# Nanobody mutations against a DUF503 domain-containing protein

The target is a DUF503 domain-containing protein from a Syntrophomonadaceae bacterium: MLILYGTIEIFMPYSNSLKAKRKIVNSLVDRLRKRVNLSISEVDYHDLWQRSLIGFAIVNSNQKELEKYVTYINDTLFNYFSDIEITAFDYDIISIENN

The starting nanobody (VHH) is: QVQLVETGGGLVQAGGSLRLSCVASGGSFRIQQMGWFRQAPGKERDFVAGIRWVSGSTYYQDSVKGRFTISRDNAKNTVYLQMNSLKPEDTAVYYCKAYGKYTDPDNPVFQVWGRGTLVTVSS

Folding the sequences together gives this model.
């Protein structure tokens, strides 16, 4: 069993309220969920209006499929969210075996 | 494998200027975003400035806005940080970071850090 998991940290220079931040974060989360069956939510900086840490995880049996999801997440961040800065995009693919 | 090399750090008096450069090299790749981070002693590495490679859109930490300017030279795979009106609080190791994709058929993504360059601003 393989798990892709990671975090996306963003800086939102034009966000001037928690409400404005929530719109941006929700748009990003919703866009990713549209094409990928992943677990995703804001996991830190909930009270900051210009910063967010977003956590995600995807389970699969195929490493090549998970690598395609990494590419999709990357392309979504850099093609569709030009009004924010990606300050971190950290991930790993781990194998969990039960014997 | 892509590597980043920062240059231009040094010692400067408060109110002075420095220009940092970071060159990405090593293989065949396309940059998506580059930026600068800094780490003062005893502190976490903080975002300073970033630039989206294709659009040229720029982003700055509030404490450096109006003093620092990020720019790029697409042909040289180089990002610059012009630092003006330097303050002692700007003293840190400055790190370059790049996000991008290799040009091979699978287009694997990369994220790389440079080694950092020390900037010391004396009062």
């Amino acid at each position: 069993m393989l798990i892709l998991y990671g975090t996306i940290e963003i800086f939102m220079p034009y966000s001037n309220s928690l409400k404005a931040k929530r719109k941006i974060v929700n748009s990003l989360v919703d866009r990713l969920r549209k094409r990928v069956n992943l677990s995703i939510s804001e996991v830190d900086y909930h009270d900051l209006w210009q910063r967010s840490l977003i956590g995600f995880a995807i389970v699969n049996s195929n490493q090549k499929e998970l690598e395609k999801y990494v590419t999709y997440i990357n392309d979504t961040l850099f093609n569709y969210f030009s009004d924010i800065e990606i300050t971190a995009f950290d991930y790993d693919i781990i194998s969990i075996e039960n014997n | 494998q892509v590597q980043l090399v920062e240059t231009g750090g040094g010692l400067v008096q408060a109110g002075g200027s420095l220009r940092l450069s970071c060159v990405a090299s090593g293989g065949s790749f396309r940059i998506q975003q580059m930026g600068w981070f800094r780490q003062a002693p005893g502190k976490e590495r903080d975002f300073v400035a970033g630039i989206r490679w294709v659009s040229g859109s720029t982003y700055y930490q509030d404490s450096v806005k109006g003093r620092f300017t990020i720019s790029r030279d697409n042909a040289k795979n180089t990002v610059y940080l012009q630092m003006n009106s330097l303050k002692p609080e700007d003293t840190a190791v400055y790190y370059c970071k790049a996000y991008g994709k290799y040009t091979d058929p699978d287009n694997p993504v990369f994220q790389v850090w440079g080694r950092g360059t020390l900037v010391t601003v004396s009062s």

The site runs from a target helix bearing Asn74, Asp75 and Phe78, through a loop, into a strand bearing Glu85, Ile86 and Thr87, with Phe11 and Pro13 nearby. Numbering is sequential along each chain, not by an antibody scheme.

All structures and binding effects here are computed, and none has been tested by experiment. Each mutant is compared with the reference, the best design up to that point. Mutations are always in the binder.

## Ile51Met and Tyr59Met

In CDR2, Ile51 grazes target Glu85, while Tyr59 lies against target Pro13, Asp83, Ile84 and Glu85 and hydrogen-bonds to the Ser82 backbone. What happens with methionine at both positions?

Prediction: Computed binding goes up, and this mutant becomes the reference. Met51 remains peripheral, and Met59 keeps the packing without the hydrogen bond. That bond appears dispensable, though neither mutation can be credited alone.

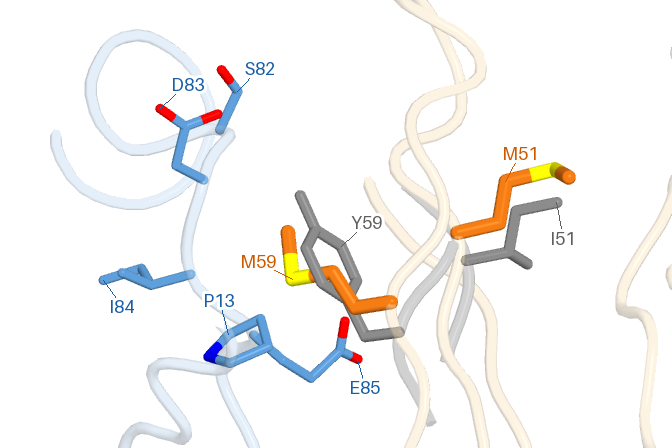
Tyr59Met and Ile51Met are shown with target Pro13 and Ser82 through Glu85, with old side chains gray, new ones orange and target residues blue. The close-ups each come from a single predicted structure, whose polar contacts are dashed; only those that persist from model to model count as bonds in the text.

## Gly50Ala and Asn107Arg

Gly50 in CDR2 just reaches target Glu85, and Asn107 in CDR3 brushes target Thr71. How do larger residues fare?

Prediction: The pair is computed to be unfavorable and is dropped. The mutant cannot be placed reliably on the target, and either mutation could be responsible.

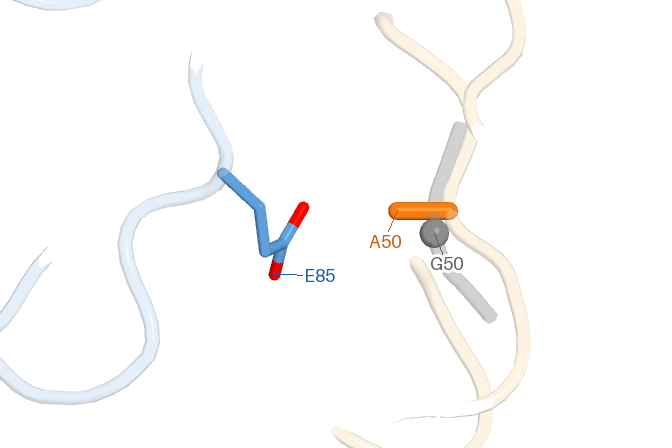
Gly50Ala is shown beside target Glu85.

## Gly50Arg

Gly50 has no side chain and only skims the acidic target Glu85. What does a positively charged arginine do here?

Prediction: The mutant is predicted to bind far more weakly, with no dependable binding geometry. Together with the alanine mutant, this suggests little room for a side chain, whatever its charge.

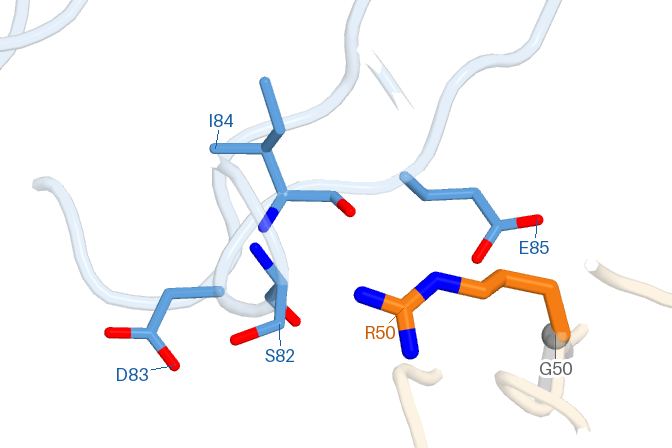
Gly50Arg is overlaid on the reference pose with target Ser82 through Glu85.

## Gln33Tyr

Gln33 in CDR1 rests against target Phe78 and Glu85, hydrogen-bonding to Glu85 and the Ile86 backbone. How does tyrosine compare?

Prediction: It is predicted to impair binding severely, and the modeled placement becomes uncertain. Glutamine's amide both donates and accepts hydrogen bonds, in a geometry that tyrosine probably cannot copy.

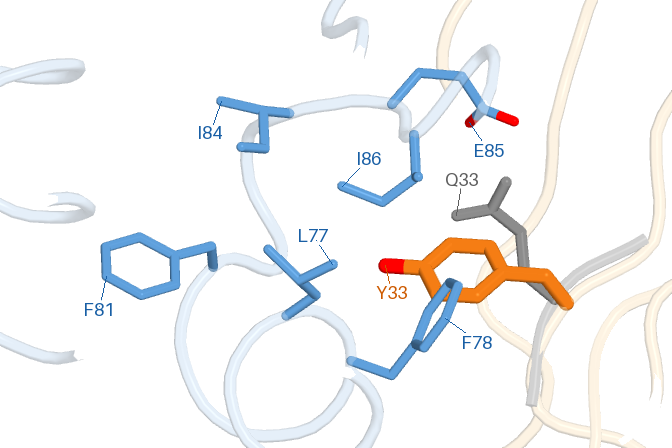
Gln33Tyr is overlaid on the reference pose near target Phe78, Glu85 and Ile86.

## Met59Phe

Met59 in CDR2 covers target Pro13, Asp83, Ile84 and Glu85. What follows when its flexible chain becomes a ring?

Prediction: This mutant is predicted to bind more tightly and becomes the reference. Phe59 touches the same residues, so the gain may come from a flat, more rigid side chain fitting that surface more closely.

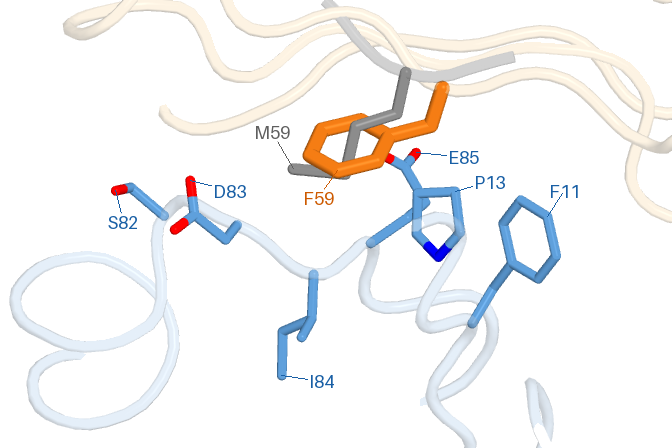
Met59Phe is shown with target Phe11, Pro13 and Ser82 through Glu85.

## Gln33Asn and Arg52Ala

Gln33 bonds to target Glu85 and Ile86. Arg52 in CDR2 hydrogen-bonds to the target backbone at Leu77, Phe78, Phe81 and Ile84, and leans on Phe78 and Ser82. What if both are shortened?

Prediction: Computed binding goes down sharply, and no reliable complex emerges. Alanine cannot make arginine's side-chain bonds, and asparagine may fall short of glutamine's partners, but their effects cannot be separated.

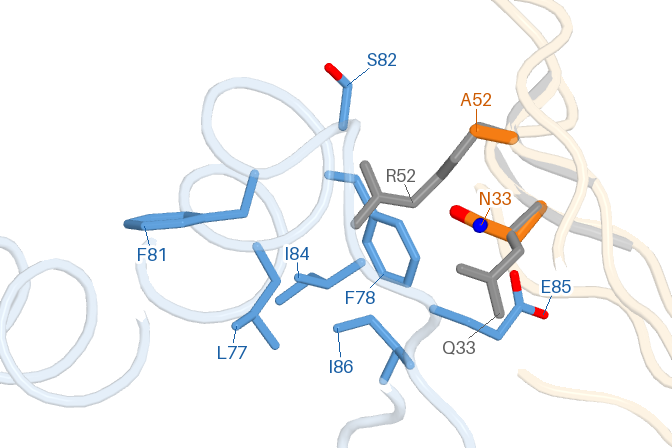
Arg52Ala and Gln33Asn are overlaid on the reference pose near target Leu77, Phe78, Phe81, Ile84, Glu85 and Ile86.

## Gln33Lys

Gln33 hydrogen-bonds to target Glu85 and the Ile86 backbone. How does lysine, which can pair with acids, fare in its place?

Prediction: The mutation is computed to be strongly unfavorable, leaving the binder's position in doubt. Lysine donates hydrogen bonds but cannot accept them, so opposite charge seems a poor substitute for the amide.

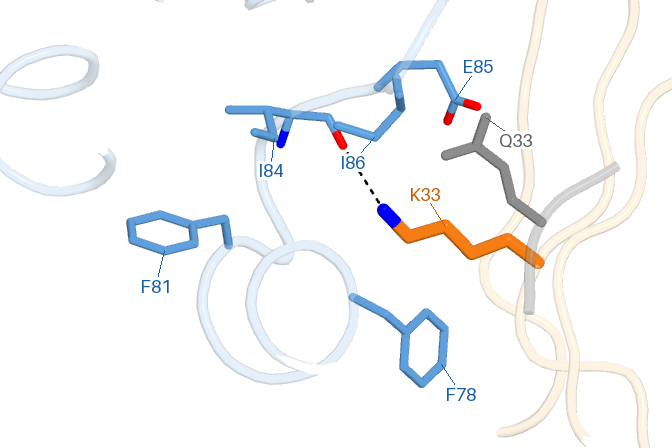
Gln33Lys is shown near target Phe78, Glu85 and Ile86.

## Lys97Arg and Tyr99Pro

In CDR3, Lys97 lightly contacts target Thr87 and Ala88. Tyr99 sits against target Phe78 and Ile86 and hydrogen-bonds to the Ile86 backbone. What do arginine and proline do?

Prediction: The pair is predicted to impair binding, so the reference stands. Arg97 bonds to the target Ile86 backbone and contacts Thr87, but Pro99 retains only Phe78. Backbone bonds from binder Arg52 to target Leu77 and binder Gln111 to target Phe89 also disappear. Losing the aromatic ring may contribute, although neither mutation is isolated.

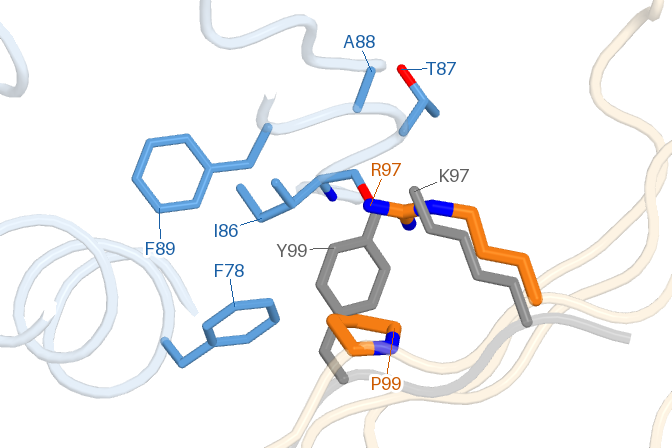
Tyr99Pro and Lys97Arg are shown with target Phe78 and Ile86 through Phe89.

## Met51Asn and Ser55Leu

In CDR2, Met51 grazes target Glu85, and Ser55 has no consistent target contact. What happens when the first becomes polar and the second hydrophobic?

Prediction: Computed binding falls steeply. Asn51 stays peripheral, and Leu55 reaches target Asn79 and Ser82. Binder Ser57 gains a bond to the target Ser82 backbone, while binder Arg52 loses its packing against that serine. These contacts do not clearly explain so large a loss; position 51 may matter for supporting CDR2.

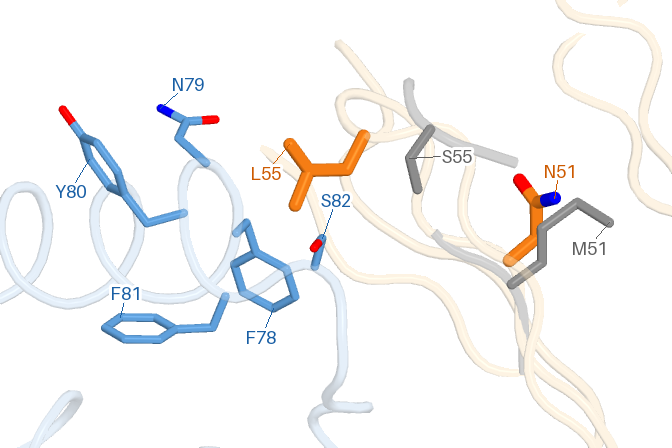
Ser55Leu and Met51Asn are shown with target Phe78 through Ser82.

## Gln33Trp

Besides its polar bonds, Gln33 touches target Phe78. How does tryptophan, with its broad aromatic face, compare?

Prediction: Much weaker binding is predicted, without a trustworthy placement. Every replacement tried here alters the amide's reach or removes it, suggesting that precise hydrogen bonding matters more than added surface.

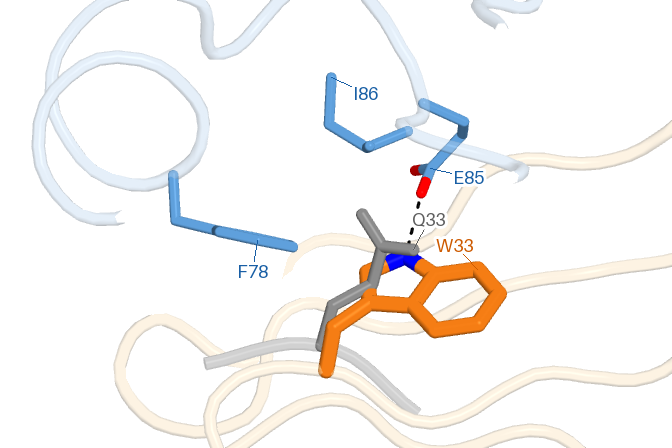
Gln33Trp is shown with target Phe78, Glu85 and Ile86.

## Tyr99Phe

Tyr99 in CDR3 contacts target Phe78 and Ile86 and bonds to the Ile86 backbone. What does removing its hydroxyl do?

Prediction: The mutation is predicted to improve binding and joins the reference. Phe99 gives up the hydrogen bond, keeps the packing and also reaches target Ala88, while binder Lys97 gains a bond to the target Thr87 backbone. This nonpolar patch seems to need the ring more than the hydroxyl.

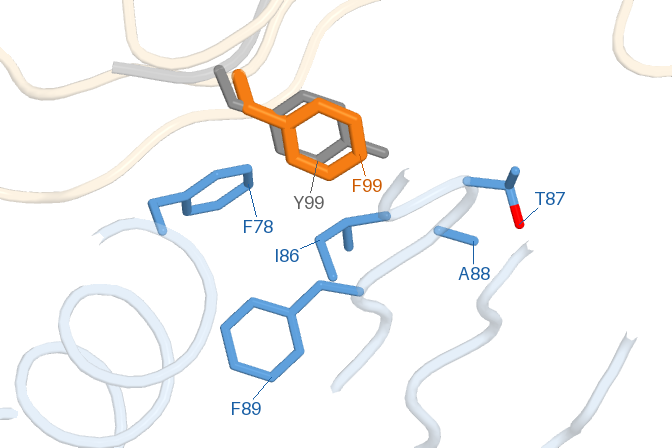
Tyr99Phe is shown with target Phe78 and Ile86 through Phe89.

## Gln32Tyr

Gln32 in CDR1 hydrogen-bonds to target Asn74 and lies against Phe78. How does an aromatic residue fare here?

Prediction: Computed binding goes down substantially. Tyr32 still meets target Phe78 but loses the Asn74 bond, suggesting that the pairing of amides is important at this helix.

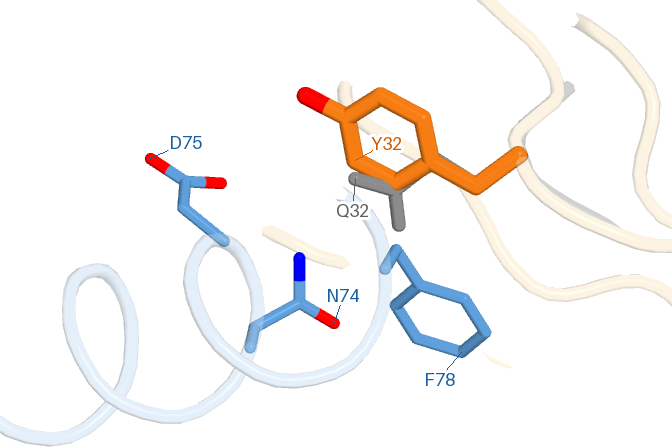
Gln32Tyr is shown with target Asn74, Asp75 and Phe78.

## Arg52Tyr

Arg52 bonds to the target backbone at Leu77, Phe78, Phe81 and Ile84, where the helix gives way to the loop. What changes with tyrosine?

Prediction: The mutant is predicted to bind much more weakly. Tyr52 contacts target Phe78, Phe81 and Ser82 but keeps only the Ile84 bond. Binder Glu44 gains a salt bridge to target Arg51, and binder Phe59 reaches target Tyr14. These additions apparently cannot replace arginine's guanidinium group, which is well suited to a cluster of backbone carbonyls.

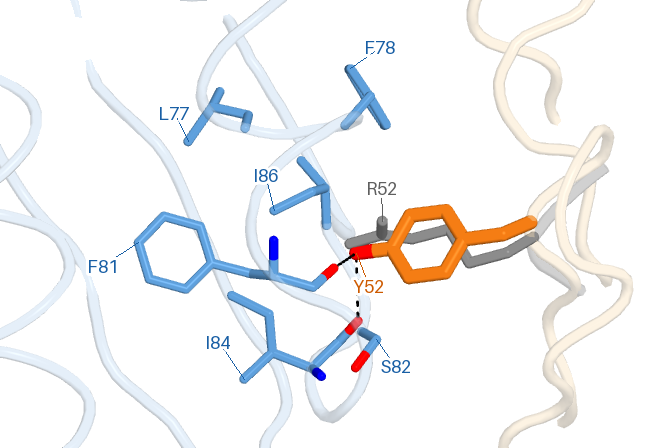
Arg52Tyr is shown with target Leu77, Phe78, Phe81, Ser82, Ile84 and Ile86.

## Phe59Tyr and Val109Pro

Phe59 covers target Pro13 and Asp83 through Glu85, and Val109 in CDR3 touches target Asn74. What comes of restoring the original tyrosine while introducing proline?

Prediction: The pair is computed to be favorable and becomes the reference. Tyr59 adds contact with target Tyr14 and hydrogen bonds to Glu85 and the Ile84 backbone. Pro109 still touches target Asn74 and may stiffen CDR3. The new bonds and a stiffer loop could each help, but neither mutation is tested alone.

Elsewhere, binder Phe37 gains contact with target Glu85, binder Glu44 pairs with target Arg51, and binder Arg52 bonds to the target Tyr80 backbone. Binder Phe47 and Gln111 lose packing against target Thr87 and Phe89, respectively.

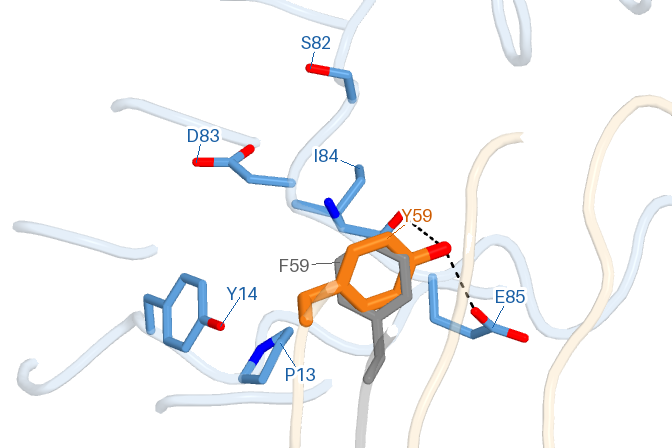
Phe59Tyr is shown with target Pro13, Tyr14 and Ser82 through Glu85.

## Ser55Arg

Ser55 in CDR2 now brushes target Ser82. What does a long, charged side chain do here?

Prediction: Computed binding goes down, and serine stays. Arg55 makes fuller contact with target Ser82 but forms no salt bridge. The contacts offer no clear cause, though both mutants with a larger residue here fare worse.

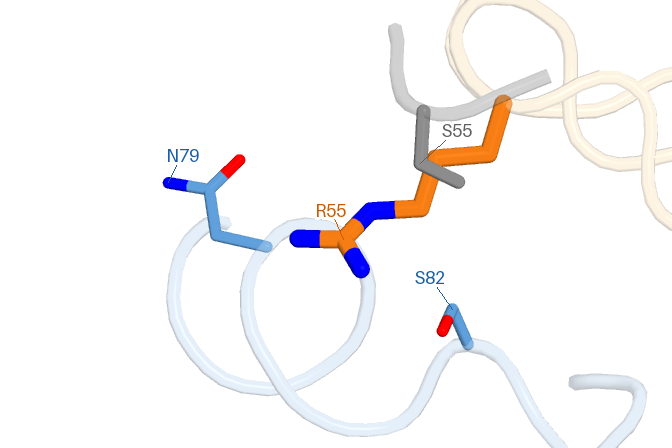
Ser55Arg is shown with target Asn79 and Ser82.

## Gln32Lys and Arg52Pro

Gln32 bonds to target Asn74, Arg52 bonds to the target backbone between Leu77 and Ile84, and both touch target Phe78. How do lysine and proline compare?

Prediction: Together they are predicted to impair binding greatly, and the complex cannot be modeled with confidence. Lysine lacks the amide, while proline cannot donate hydrogen bonds and may distort CDR2. Either could account for the loss.

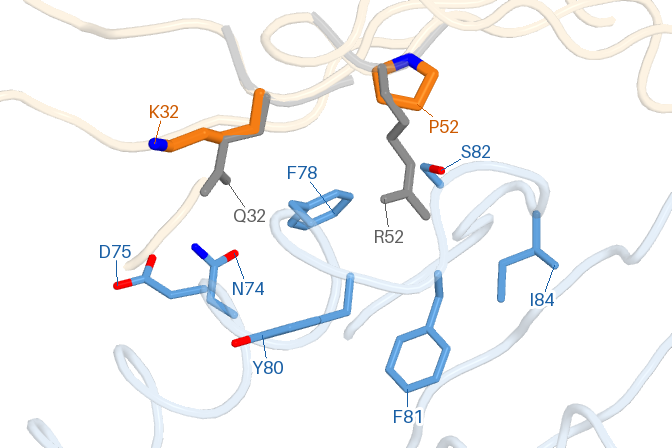
Arg52Pro and Gln32Lys are overlaid on the reference pose near target Asn74, Phe78, Tyr80, Phe81 and Ile84.

## Lys101Tyr

Lys101 in CDR3 forms a salt bridge with Asp75 on the target helix. What happens with an uncharged aromatic residue?

Prediction: The mutation is computed to be highly unfavorable and is dropped. Tyr101 finds no steady partner. Binder Tyr59 gains a bond to the target Ser82 backbone, but binder Phe37, Arg52 and Ser57 lose contacts with target Glu85, Tyr80 and Ser82, respectively. The missing salt bridge is the likeliest cause.

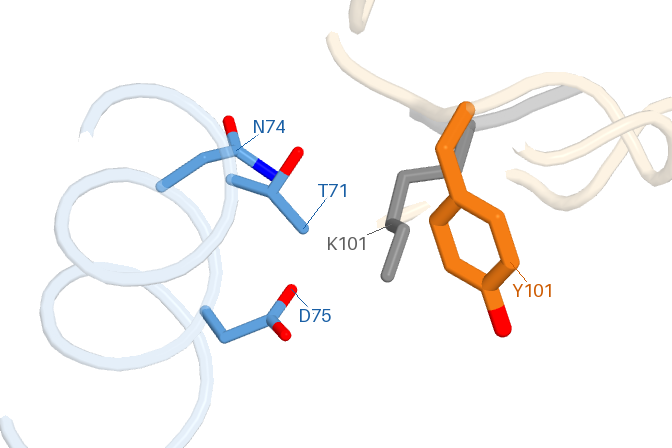
Lys101Tyr is shown with target Thr71, Asn74 and Asp75.

## The resulting design

The best design overall is the reference established by Phe59Tyr and Val109Pro: QVQLVETGGGLVQAGGSLRLSCVASGGSFRIQQMGWFRQAPGKERDFVAGMRWVSGSTYYQDSVKGRFTISRDNAKNTVYLQMNSLKPEDTAVYYCKAFGKYTDPDNPPFQVWGRGTLVTVSS

It differs from the start by Ile51Met, Tyr99Phe and Val109Pro, with position 59 back at tyrosine. It is predicted to bind far more tightly than the starting nanobody, and its interface is modeled with confidence.

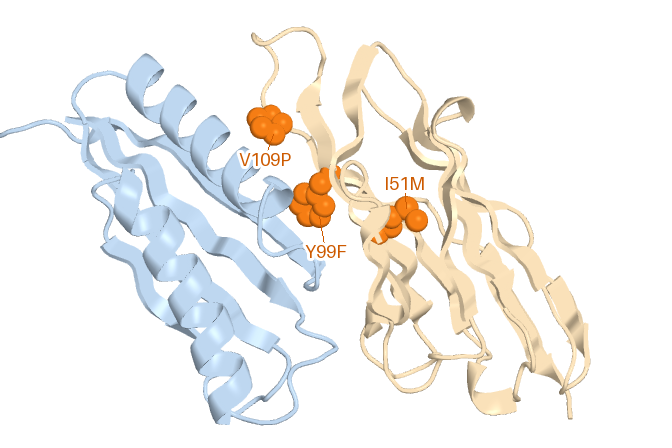
The whole final complex is shown with the target pale blue, the binder pale orange and side chains that differ from the start as orange spheres.

## What this target wants from a binder

The predictions favor precise polar contacts around target Phe78. On the binder, these come from Gln32 for target Asn74, Gln33 for target Glu85 and the Ile86 backbone, Arg52 for the target backbone at the helix end and loop, and Lys101 for target Asp75.

They also favor aromatic packing. Binder Phe99 suits the nonpolar patch of target Phe78, Ile86 and Ala88. Binder position 59 favors a ring over methionine against target Pro13 and Asp83 through Glu85, though tyrosine's advantage over phenylalanine is unresolved. Binder Met51 and Pro109 belong to favorable pairs, with their individual contributions unknown.

The predictions argue against enlarging binder Gly50 or Ser55, and against trading the polar side chains at binder positions 32, 33, 52 and 101 for aromatic bulk. A nearby acid is not reason enough to add positive charge, as binder Gly50Arg and Gln33Lys suggest beside target Glu85.